Scientist: Which surface of the target does this antibody Fv cover? The target is a methylamine utilization protein from a Candidatus Rokubacteria bacterium.

Target sequence: MTERIARLAALVPFGLLGLLQPAAAQDCKTTHEVEITFQGARGFKPRELHVRVGDCVRWVNETHIEHSAVAVDRSFHTGTLMPGSANVIKFDTPGDVPYTCGPHPPMVGKIVVEP

Starting antibody: VH: EVQLVQSGAEVKKPGASVKVSCKASGYNFLHYPLYWVRQAPGQGLEWIGEIMPVEDKTNFNEKFKSRATLTVDTSTSTAYLELSSLRSEDTAVYYCARSNGPMYWGQGTLVTVSS VL: DIQMTQSPSSLSASVGDRVTITCKASQNIYSFLAWFQQKPGKAPKGLIRSASSLLSGVPSRFSGSGSGTDFTLTISSLQPEDFATYYCQQSLATVTTFGQGTKVEIK

This is the structural model for those sequences.
């Protein structure tokens, strides 16, 4: 009987809410996507994305190699996106935010953050 | 809400070191680079350097490169500035801020260097 | 390094005046320019990002303009709470630099 309780407790998934990074709560008003489709200059789709303050952008790596999205002004960095992985950035500050792929500098995009 | 909370004021003698902390909350610490700025009494703002927590990568103003160390503890979402070989002209208020996201500054930490 | 030069270094003005502060970069920084306000004993407060994008909660009497090397912060009708020091900052280069500041004082 105690063994079933212990096993059920061990089966509580951390994965549901629980990426184990409790460091930040990110409340996104809307989450937009940018797909990374290849390592060429037009590899970010869409290349220019308009969002509003409080929205988030999710970069999804649809390729078989590493990518990232790094603001030219260094206001954000997705970190390395392994094949099939994604990361989310919240945009709280108005303005144009050009970015590049770290491993592949000719890959460029822009987030336009509107009030 | 995004907050950057800094450690308290420090008094140091010439030749000592100081370590100032900046605890971040309300956002995903890994994806937003932080920079450090100081302001001597009656003077303007002087950029010291920045750290990208997701890569643990730093960039420095050349003036400080030999004496400044920037680190992070991602488990506590805390950034640190350590400045060694202190001189009286290092007396200043030291600020942390999210790099080039001008809405988010720490409250400042006064470091006084006196003989 | 990219040098940022503000003009004037200080000015005296009355409530209701139109105030203009300029910032000149030593090379093309496109629109990678922010403006900050700082009151004595306080951390800097952001006003404008990307040369002209007004931050949330900043009064509409503040505006920014310019691109390339020449930038302007304008306060259309100065209010008592606007007496402060103003800084520009470029964010194009890896080494970030600030202007020397412009102190706006009550006349």
């Amino acid at each position: 009987m105690t063994e079933r309780i212990a096993r059920l407790a061990a089966l509580v998934p951390f994965g549901l809410l629980g990426l184990l990074q409790p460091a930040a709560a990110q409340d996104c008003k809307t989450t937009h996507e940018v797909e990374i489709t290849f390592q060429g200059a037009r590899g970010f789709k869409p290349r220019e994305l308009h969002v509003r303050v409080g929205d988030c952008v999710r970069w999804v790596n649809e390729t078989h190699i590493e990518h990232s999205a790094v603001a030219v002004d260094r206001s954000f960095h997705t970190g390395t996106l392994m094949p099939g992985s994604a990361n989310v950035i919240k945009f709280d500050t108005p303005g144009d935010v050009p970015y590049t792929c770290g491993p592949h500098p000719p890959m460029v995009g822009k987030i336009v953050v509107e009030p | 809400e995004v907050q950057l909370v800094q450690s308290g004021a420090e008094v140091k003698k010439p030749g000592a070191s100081v370590k100032v902390s900046c605890k971040a909350s309300g956002y995903n610490f890994l994806h937003y680079p932080l920079y450090w700025v100081r302001q001597a009494p009656g003077q303007g703002l002087e950029w010291i350097g920045e750290i990208m927590p997701v890569e643990d990568k730093t960039n420095f103003n050349e003036k400080f490169k030999s004496r400044a160390t920037l680190t992070v503890d991602t488990s506590t979402s805390t950034a640190y500035l350590e400045l060694s070989s202190l001189r009286s002209e290092d007396t200043a208020v030291y600020y942390c801020a999210r790099s080039n996201g001008p809405m988010y500054w720490g409250q400042g930490t006064l470091v006084t260097v006196s003989s | 390094d990219i040098q940022m030069t503000q003009s004037p270094s200080s000015l005296s003005a009355s409530v209701g005046d139109r105030v203009t502060i300029t910032c000149k970069a030593s090379q093309n920084i496109y629109s990678f320019l922010a403006w900050f306000q700082q009151k004595p004993g306080k951390a800097p407060k952001g006003l404008i990002r990307s040369a002209s994008s007004l931050l949330s909660g900043v009064p509409s009497r503040f505006s920014g303009s310019g691109s390339g090397t020449d930038f302007t912060l304008t306060i259309s009708s100065l209010q008592p709470e606007d007496f402060a020091t103003y800084y520009c900052q470029q964010s194009l280069a890896t080494v970030t630099t600030f202007g020397q500041g412009t102190k706006v004082e009550i006349k």

Colleague: It covers the target loop from Val72 to Gly79 and a neighbouring stretch of strand and loop from Ile89 to Pro98. That surface carries the acidic Asp73, Asp92 and Asp96, the basic Arg74, and exposed backbone available for hydrogen bonds. Numbering runs sequentially along each chain, without an antibody numbering scheme. All structures and binding changes here come from a model's predictions, not from measurements.

Scientist: Take heavy-chain histidine 31 to arginine together with heavy-chain glutamate 50 to histidine. Is that variant predicted to strengthen or weaken binding?

Colleague: It is predicted to weaken it greatly, so the starting design remains the running best. Heavy-chain His31 hydrogen-bonds to the backbone of target His77 and Thr78 and rests against Ile89, while heavy-chain Glu50 forms a salt bridge with target Arg74. The variant has no reliable modelled placement. Crowding and a lost charge pair are both plausible causes, but their effects cannot be separated here.

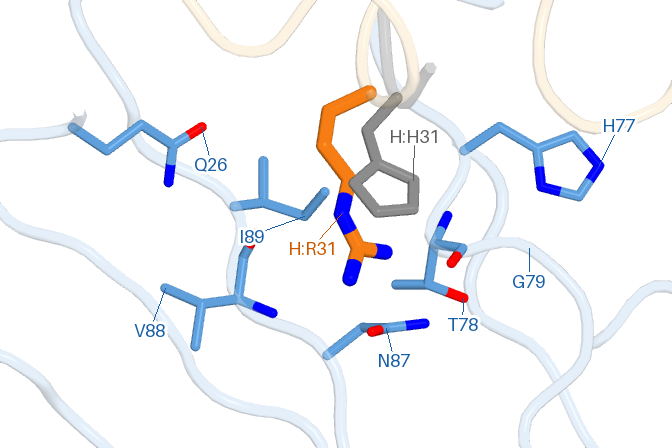
Heavy-chain histidine 31 to arginine is laid onto the earlier pose, with the old side chain gray, the new one orange, and target residues including His77, Thr78 and Ile89 blue. Dashes in these pictures mark polar contacts in a single prediction; a bond that most other predictions lack is treated as absent in the text.

Scientist: Does light-chain serine 53 to arginine make the association less stable?

Colleague: No, the predicted association becomes more stable, and this variant becomes the running best. The serine, in CDR-L2, lies against target Pro94. Arginine extends along target Gly95 and forms salt bridges with Asp96 and Glu114, while heavy-chain Met103 gains contact with target Thr93. A long, positive side chain probably helps by reaching acidic groups that serine cannot.

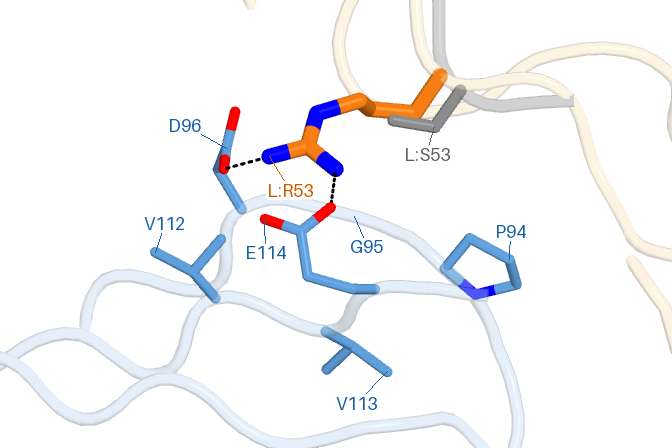
Light-chain serine 53 to arginine is shown with target Pro94, Gly95, Asp96 and Glu114.

Scientist: Is binding preserved, improved or reduced following heavy-chain histidine 31 to arginine alone?

Colleague: Predicted binding is sharply reduced, so this substitution is harmful even with heavy-chain Glu50 intact. Histidine sits close to the backbone of target His77 and Thr78, and with arginine the model finds no convincing arrangement of the complex. The site may be too confined for such a long, charged residue.

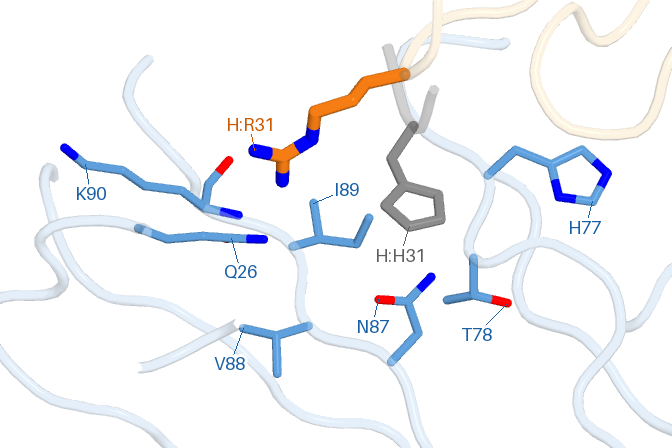
Heavy-chain histidine 31 to arginine is shown with target His77, Thr78, Asn87 and Ile89.

Scientist: Is heavy-chain tyrosine 27 to tryptophan deleterious to binding?

Colleague: Yes, it is predicted to be deleterious. This CDR-H1 tyrosine only grazes target Ala24, and tryptophan makes no consistent contact. Elsewhere, heavy-chain Pro33 loses contact with target Phe76, and heavy-chain Tyr104 loses its hydrogen bond to target Asp92. The larger ring may disturb how the loops sit.

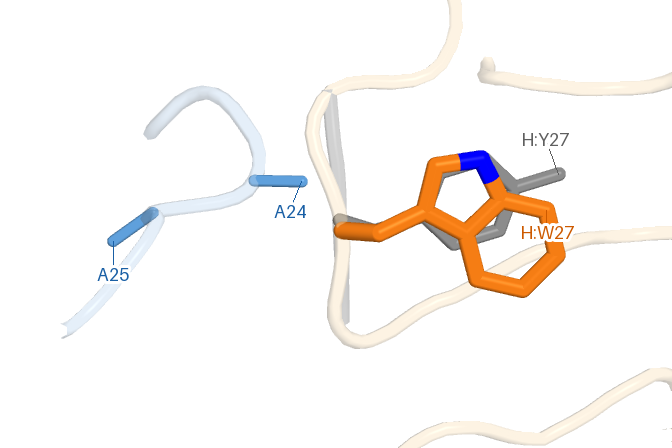
Heavy-chain tyrosine 27 to tryptophan appears beside target Ala24 and Ala25.

Scientist: Is light-chain serine 91 to asparagine expected to strengthen or weaken binding?

Colleague: It is expected to weaken it. Either residue at this CDR-L3 position lies against target Asp73, so the contacts do not explain the loss.

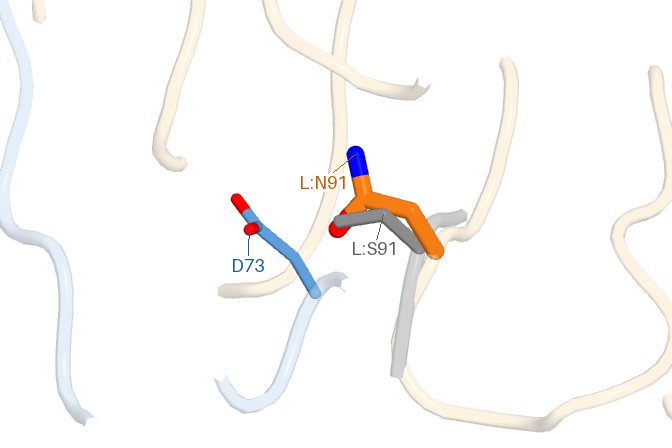
Light-chain serine 91 to asparagine appears beside target Asp73.

Scientist: Does light-chain serine 56 to alanine destabilize the association?

Colleague: Yes, the modelled association becomes far less stable. The serine, at the edge of CDR-L2, just brushes target Pro94, and alanine keeps no lasting contact. Heavy-chain Pro33 also loses its packing against target Phe76, as does heavy-chain Asn100 against target Asp73. The hydroxyl may support the local structure, but the contacts leave the size of the drop unexplained.

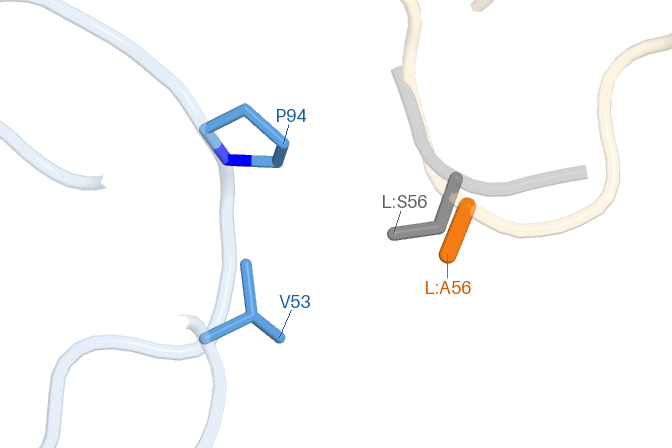
Light-chain serine 56 to alanine is shown with target Val53 and Pro94.

Scientist: Is binding preserved, improved or reduced following heavy-chain histidine 31 to phenylalanine plus light-chain arginine 49 to histidine?

Colleague: It is greatly reduced in the prediction, and the variant's position on the target is uncertain. Light-chain Arg49, although a framework residue, forms a salt bridge with target Asp73 and hydrogen-bonds to Ser75 and the Thr93 backbone. A shorter, mostly neutral histidine is unlikely to do the same. At heavy-chain position 31, phenylalanine has no polar ring atoms to offer the target backbone. Either substitution, or both, could be responsible.

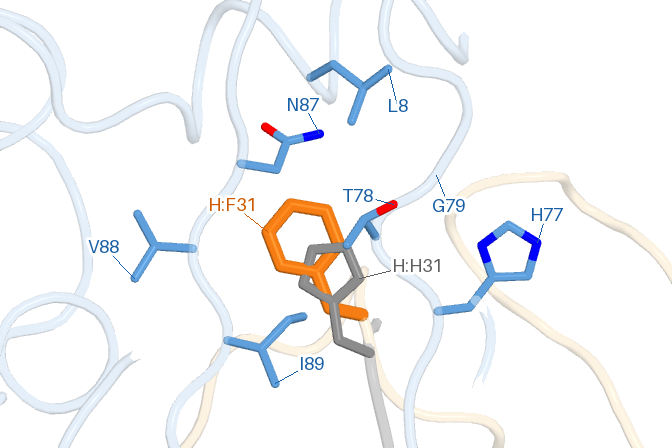
Heavy-chain histidine 31 to phenylalanine is shown with target His77, Thr78, Asn87 and Ile89.

Scientist: Is heavy-chain tyrosine 104 to phenylalanine, combined with light-chain arginine 53 to glutamine, deleterious?

Colleague: Yes, it is predicted to be severely deleterious. The CDR-H3 tyrosine hydrogen-bonds to target Asp92, and phenylalanine lacks its hydroxyl. Glutamine removes the charge that pairs with target Asp96 and Glu114. Both substitutions presumably deprive the acidic patch of partners, but there is no dependable structure to confirm it, and neither is isolated.

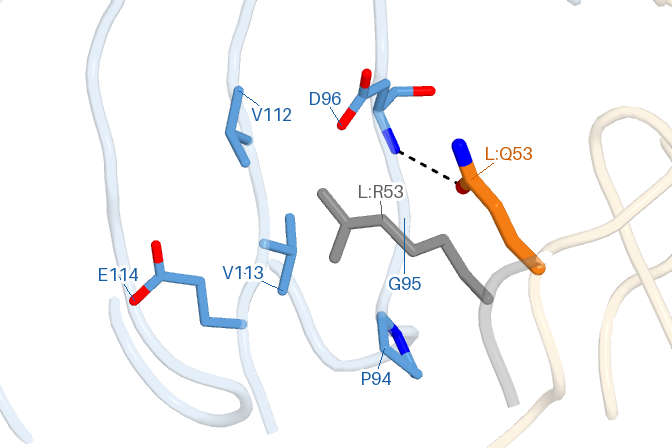
Light-chain arginine 53 to glutamine appears with target Gly95, Asp96 and Glu114.

Scientist: Is heavy-chain asparagine 28 to proline with light-chain arginine 49 to asparagine predicted to strengthen or weaken binding?

Colleague: The pair is predicted to weaken it greatly. Heavy-chain Asn28 skims target Ala24 and Gln26, and proline settles against Gln26. Light-chain Asn49 still touches target Thr93 and hydrogen-bonds to the Pro94 backbone, but the arginine's salt bridge and hydrogen bonds are gone. Heavy-chain packing shifts around target Ser75 to His77, and heavy-chain Asn100 loses its bond to the target Asp73 backbone. Losing the arginine's network seems the likelier cause, though proline may contribute.

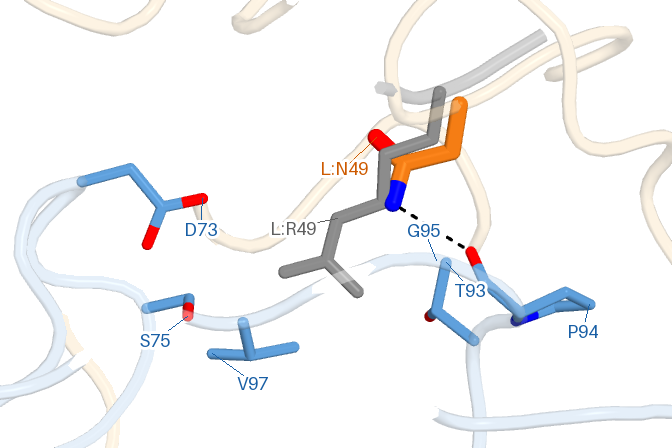
Light-chain arginine 49 to asparagine is shown with target Asp73, Ser75, Thr93 and Pro94.

Scientist: Does heavy-chain glutamate 50 to leucine, together with light-chain arginine 49 to leucine, make the association less stable?

Colleague: Yes, the computed association is far less stable, with no trustworthy bound arrangement. The glutamate pairs with target Arg74 and the arginine with target Asp73. Leucine can form neither salt bridge, so the variant would probably cover these adjacent charges without compensating for the water they lose. Each substitution's share is unknown.

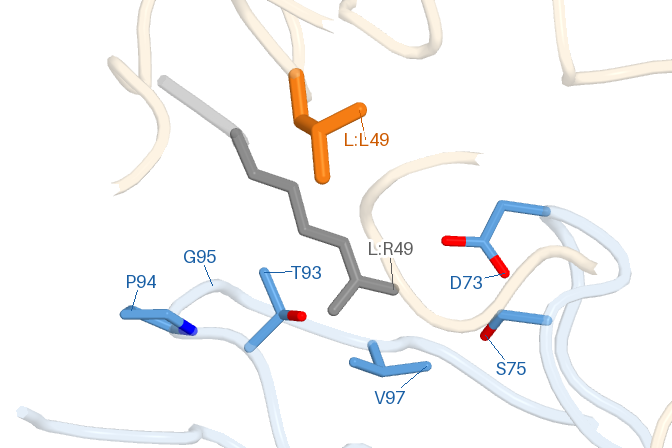
Light-chain arginine 49 to leucine appears with target Asp73, Ser75 and Thr93.

Scientist: Is binding preserved, improved or reduced following heavy-chain histidine 31 to asparagine?

Colleague: Predicted binding is improved, and this substitution joins light-chain Arg53 in the running best. Asparagine keeps the hydrogen bonds to the backbone of target His77 and Thr78 and the contact with Ile89. It gives up packing against target Thr78 but adds a hydrogen bond to Asn87. Alongside the arginine and phenylalanine variants, this suggests that the site prefers a compact, polar side chain.

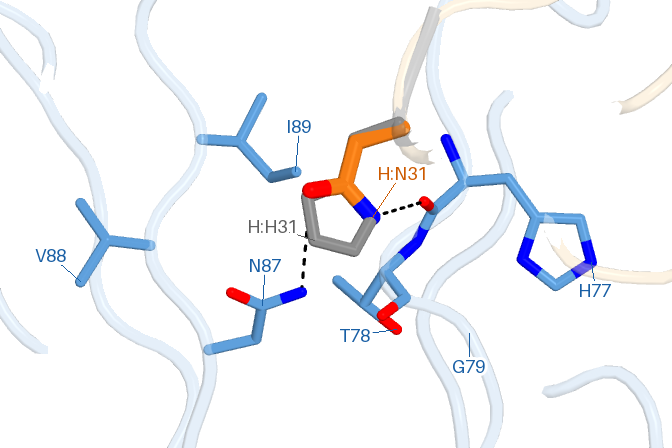
Heavy-chain histidine 31 to asparagine is shown with target His77, Thr78, Asn87 and Ile89.

Scientist: Is heavy-chain asparagine 100 to histidine deleterious to binding?

Colleague: Yes, the model predicts that it is. This CDR-H3 asparagine touches target Asp73 and hydrogen-bonds to its backbone. Histidine keeps the contact but loses the bond, probably because its ring cannot place a polar atom where the amide does.

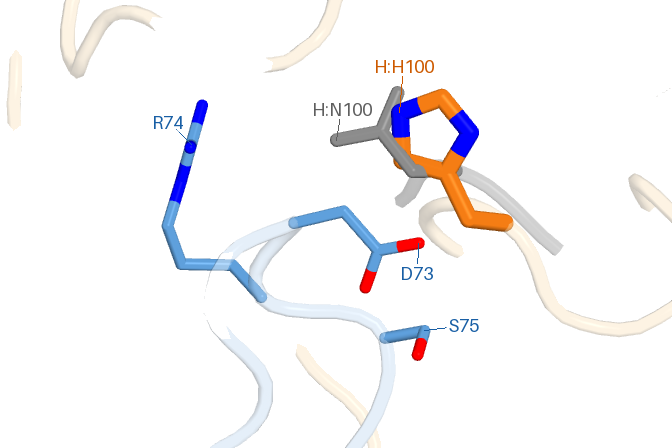
Heavy-chain asparagine 100 to histidine appears beside target Asp73, Arg74 and Ser75.

Scientist: Is light-chain phenylalanine 32 to histidine predicted to strengthen or weaken binding?

Colleague: It is predicted to weaken it. The CDR-L1 phenylalanine lies across target Val72, Asp73 and Pro98. Histidine retains Val72 and Pro98 but loses Asp73, and a new contact between heavy-chain Pro33 and target His77 does not make up the difference. The larger, nonpolar ring seems to cover this patch better.

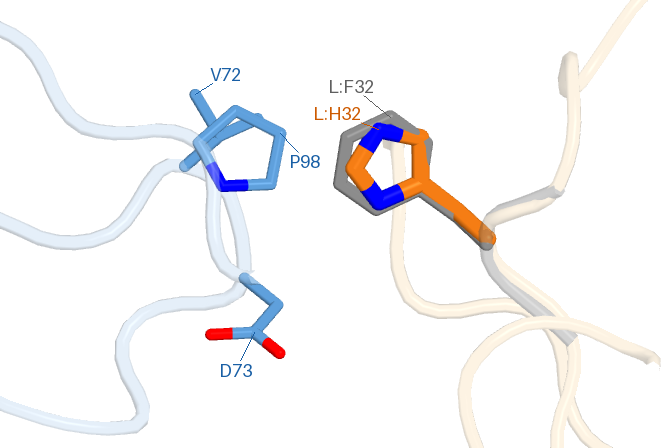
Light-chain phenylalanine 32 to histidine is shown with target Val72, Asp73 and Pro98.

Scientist: Does heavy-chain proline 33 to glycine plus light-chain alanine 93 to serine make the association less stable?

Colleague: No, it is predicted to become more stable, and both substitutions enter the running best. The proline presses against target Arg74 and Phe76, whereas glycine only grazes Arg74 and Ser75. Heavy-chain Met52 now reaches target Phe76 and His77, although heavy-chain Asn31 loses its hydrogen bonds to target Thr78 and Asn87. Light-chain Ser93 bonds to target Arg74 through its own backbone, just as alanine does. Removing the proline ring may make room for the methionine, but neither substitution can be credited alone.

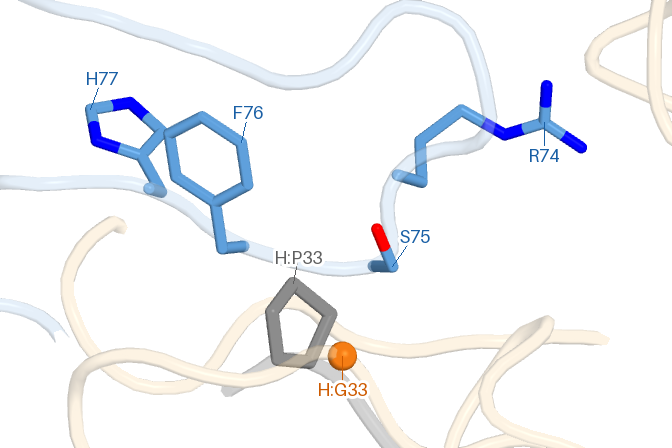
Heavy-chain proline 33 to glycine appears with target Arg74, Ser75, Phe76 and His77.

Scientist: Is heavy-chain tyrosine 32 to valine deleterious?

Colleague: Yes, predicted binding falls, so the tyrosine stays. It rests on target Ile89 and hydrogen-bonds to the Lys90 backbone, while valine merely brushes Arg74 and Ser75. Heavy-chain Gly33 and Ser99 gain contacts with target Arg74, but heavy-chain Met52, Asn100 and Tyr104 lose interactions with target Phe76, Asp73 and Asp92, respectively. Valine appears too short to reach the strand, which may let the heavy chain shift.

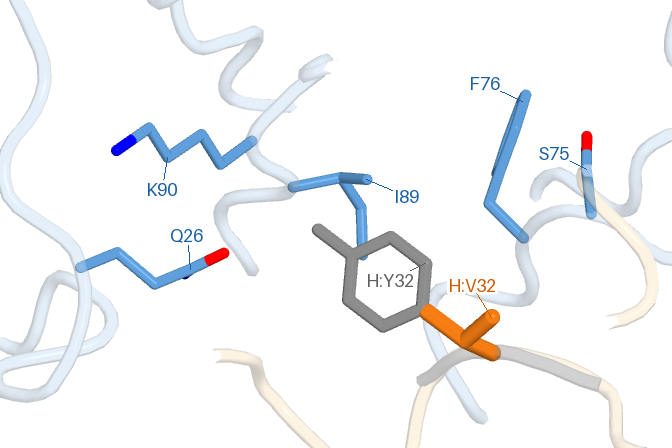
Heavy-chain tyrosine 32 to valine is shown with target Ser75, Phe76, Ile89 and Lys90.

Scientist: Which design is best overall?

Colleague: The one combining heavy-chain histidine 31 to asparagine and proline 33 to glycine with light-chain serine 53 to arginine and alanine 93 to serine. Its predicted binding is far better than the starting design's, and its interface is modelled with confidence.

Its sequence is: VH: EVQLVQSGAEVKKPGASVKVSCKASGYNFLNYGLYWVRQAPGQGLEWIGEIMPVEDKTNFNEKFKSRATLTVDTSTSTAYLELSSLRSEDTAVYYCARSNGPMYWGQGTLVTVSS VL: DIQMTQSPSSLSASVGDRVTITCKASQNIYSFLAWFQQKPGKAPKGLIRSASRLLSGVPSRFSGSGSGTDFTLTISSLQPEDFATYYCQQSLSTVTTFGQGTKVEIK

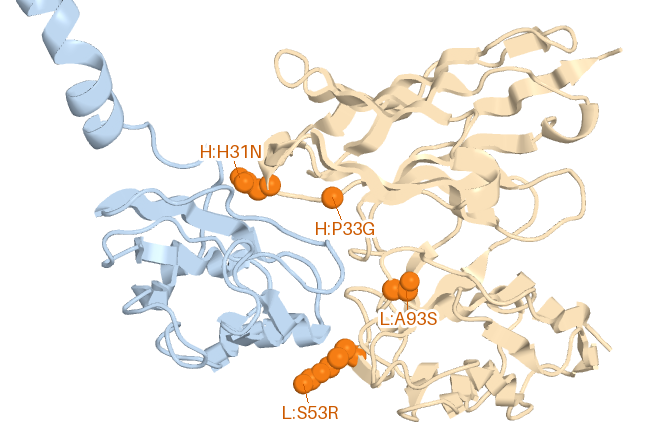
The whole final complex is shown with the target pale blue, the binder pale orange, and the side chains that differ from the start as orange spheres.

Scientist: So what does this target want from a binder?

Colleague: The predictions favor matched charges: light-chain Arg49 against target Asp73, heavy-chain Glu50 against target Arg74, and light-chain Arg53 against target Asp96. Only the last is supported by a single substitution; the others rest on contacts and paired substitutions.

They also favor compact amides at heavy-chain positions 31 and 100 to bond with the target backbone, and aromatic rings at position 32 of both chains: heavy-chain tyrosine for target Ile89 and Lys90, and light-chain phenylalanine for target Val72, Asp73 and Pro98. Heavy-chain Met52, Val54 and Glu55 surround target His77, while light-chain Ser91, Ser93 and Thr96 hydrogen-bond to target Arg74. Heavy-chain Gly33 and light-chain Ser93 are favored as a pair.

The predictions argue against removing the charged partners, placing arginine at heavy-chain position 31, or shrinking those aromatic side chains. They also favor keeping heavy-chain Tyr27 and light-chain Ser56, since even a residue that hardly meets the target can be costly to replace.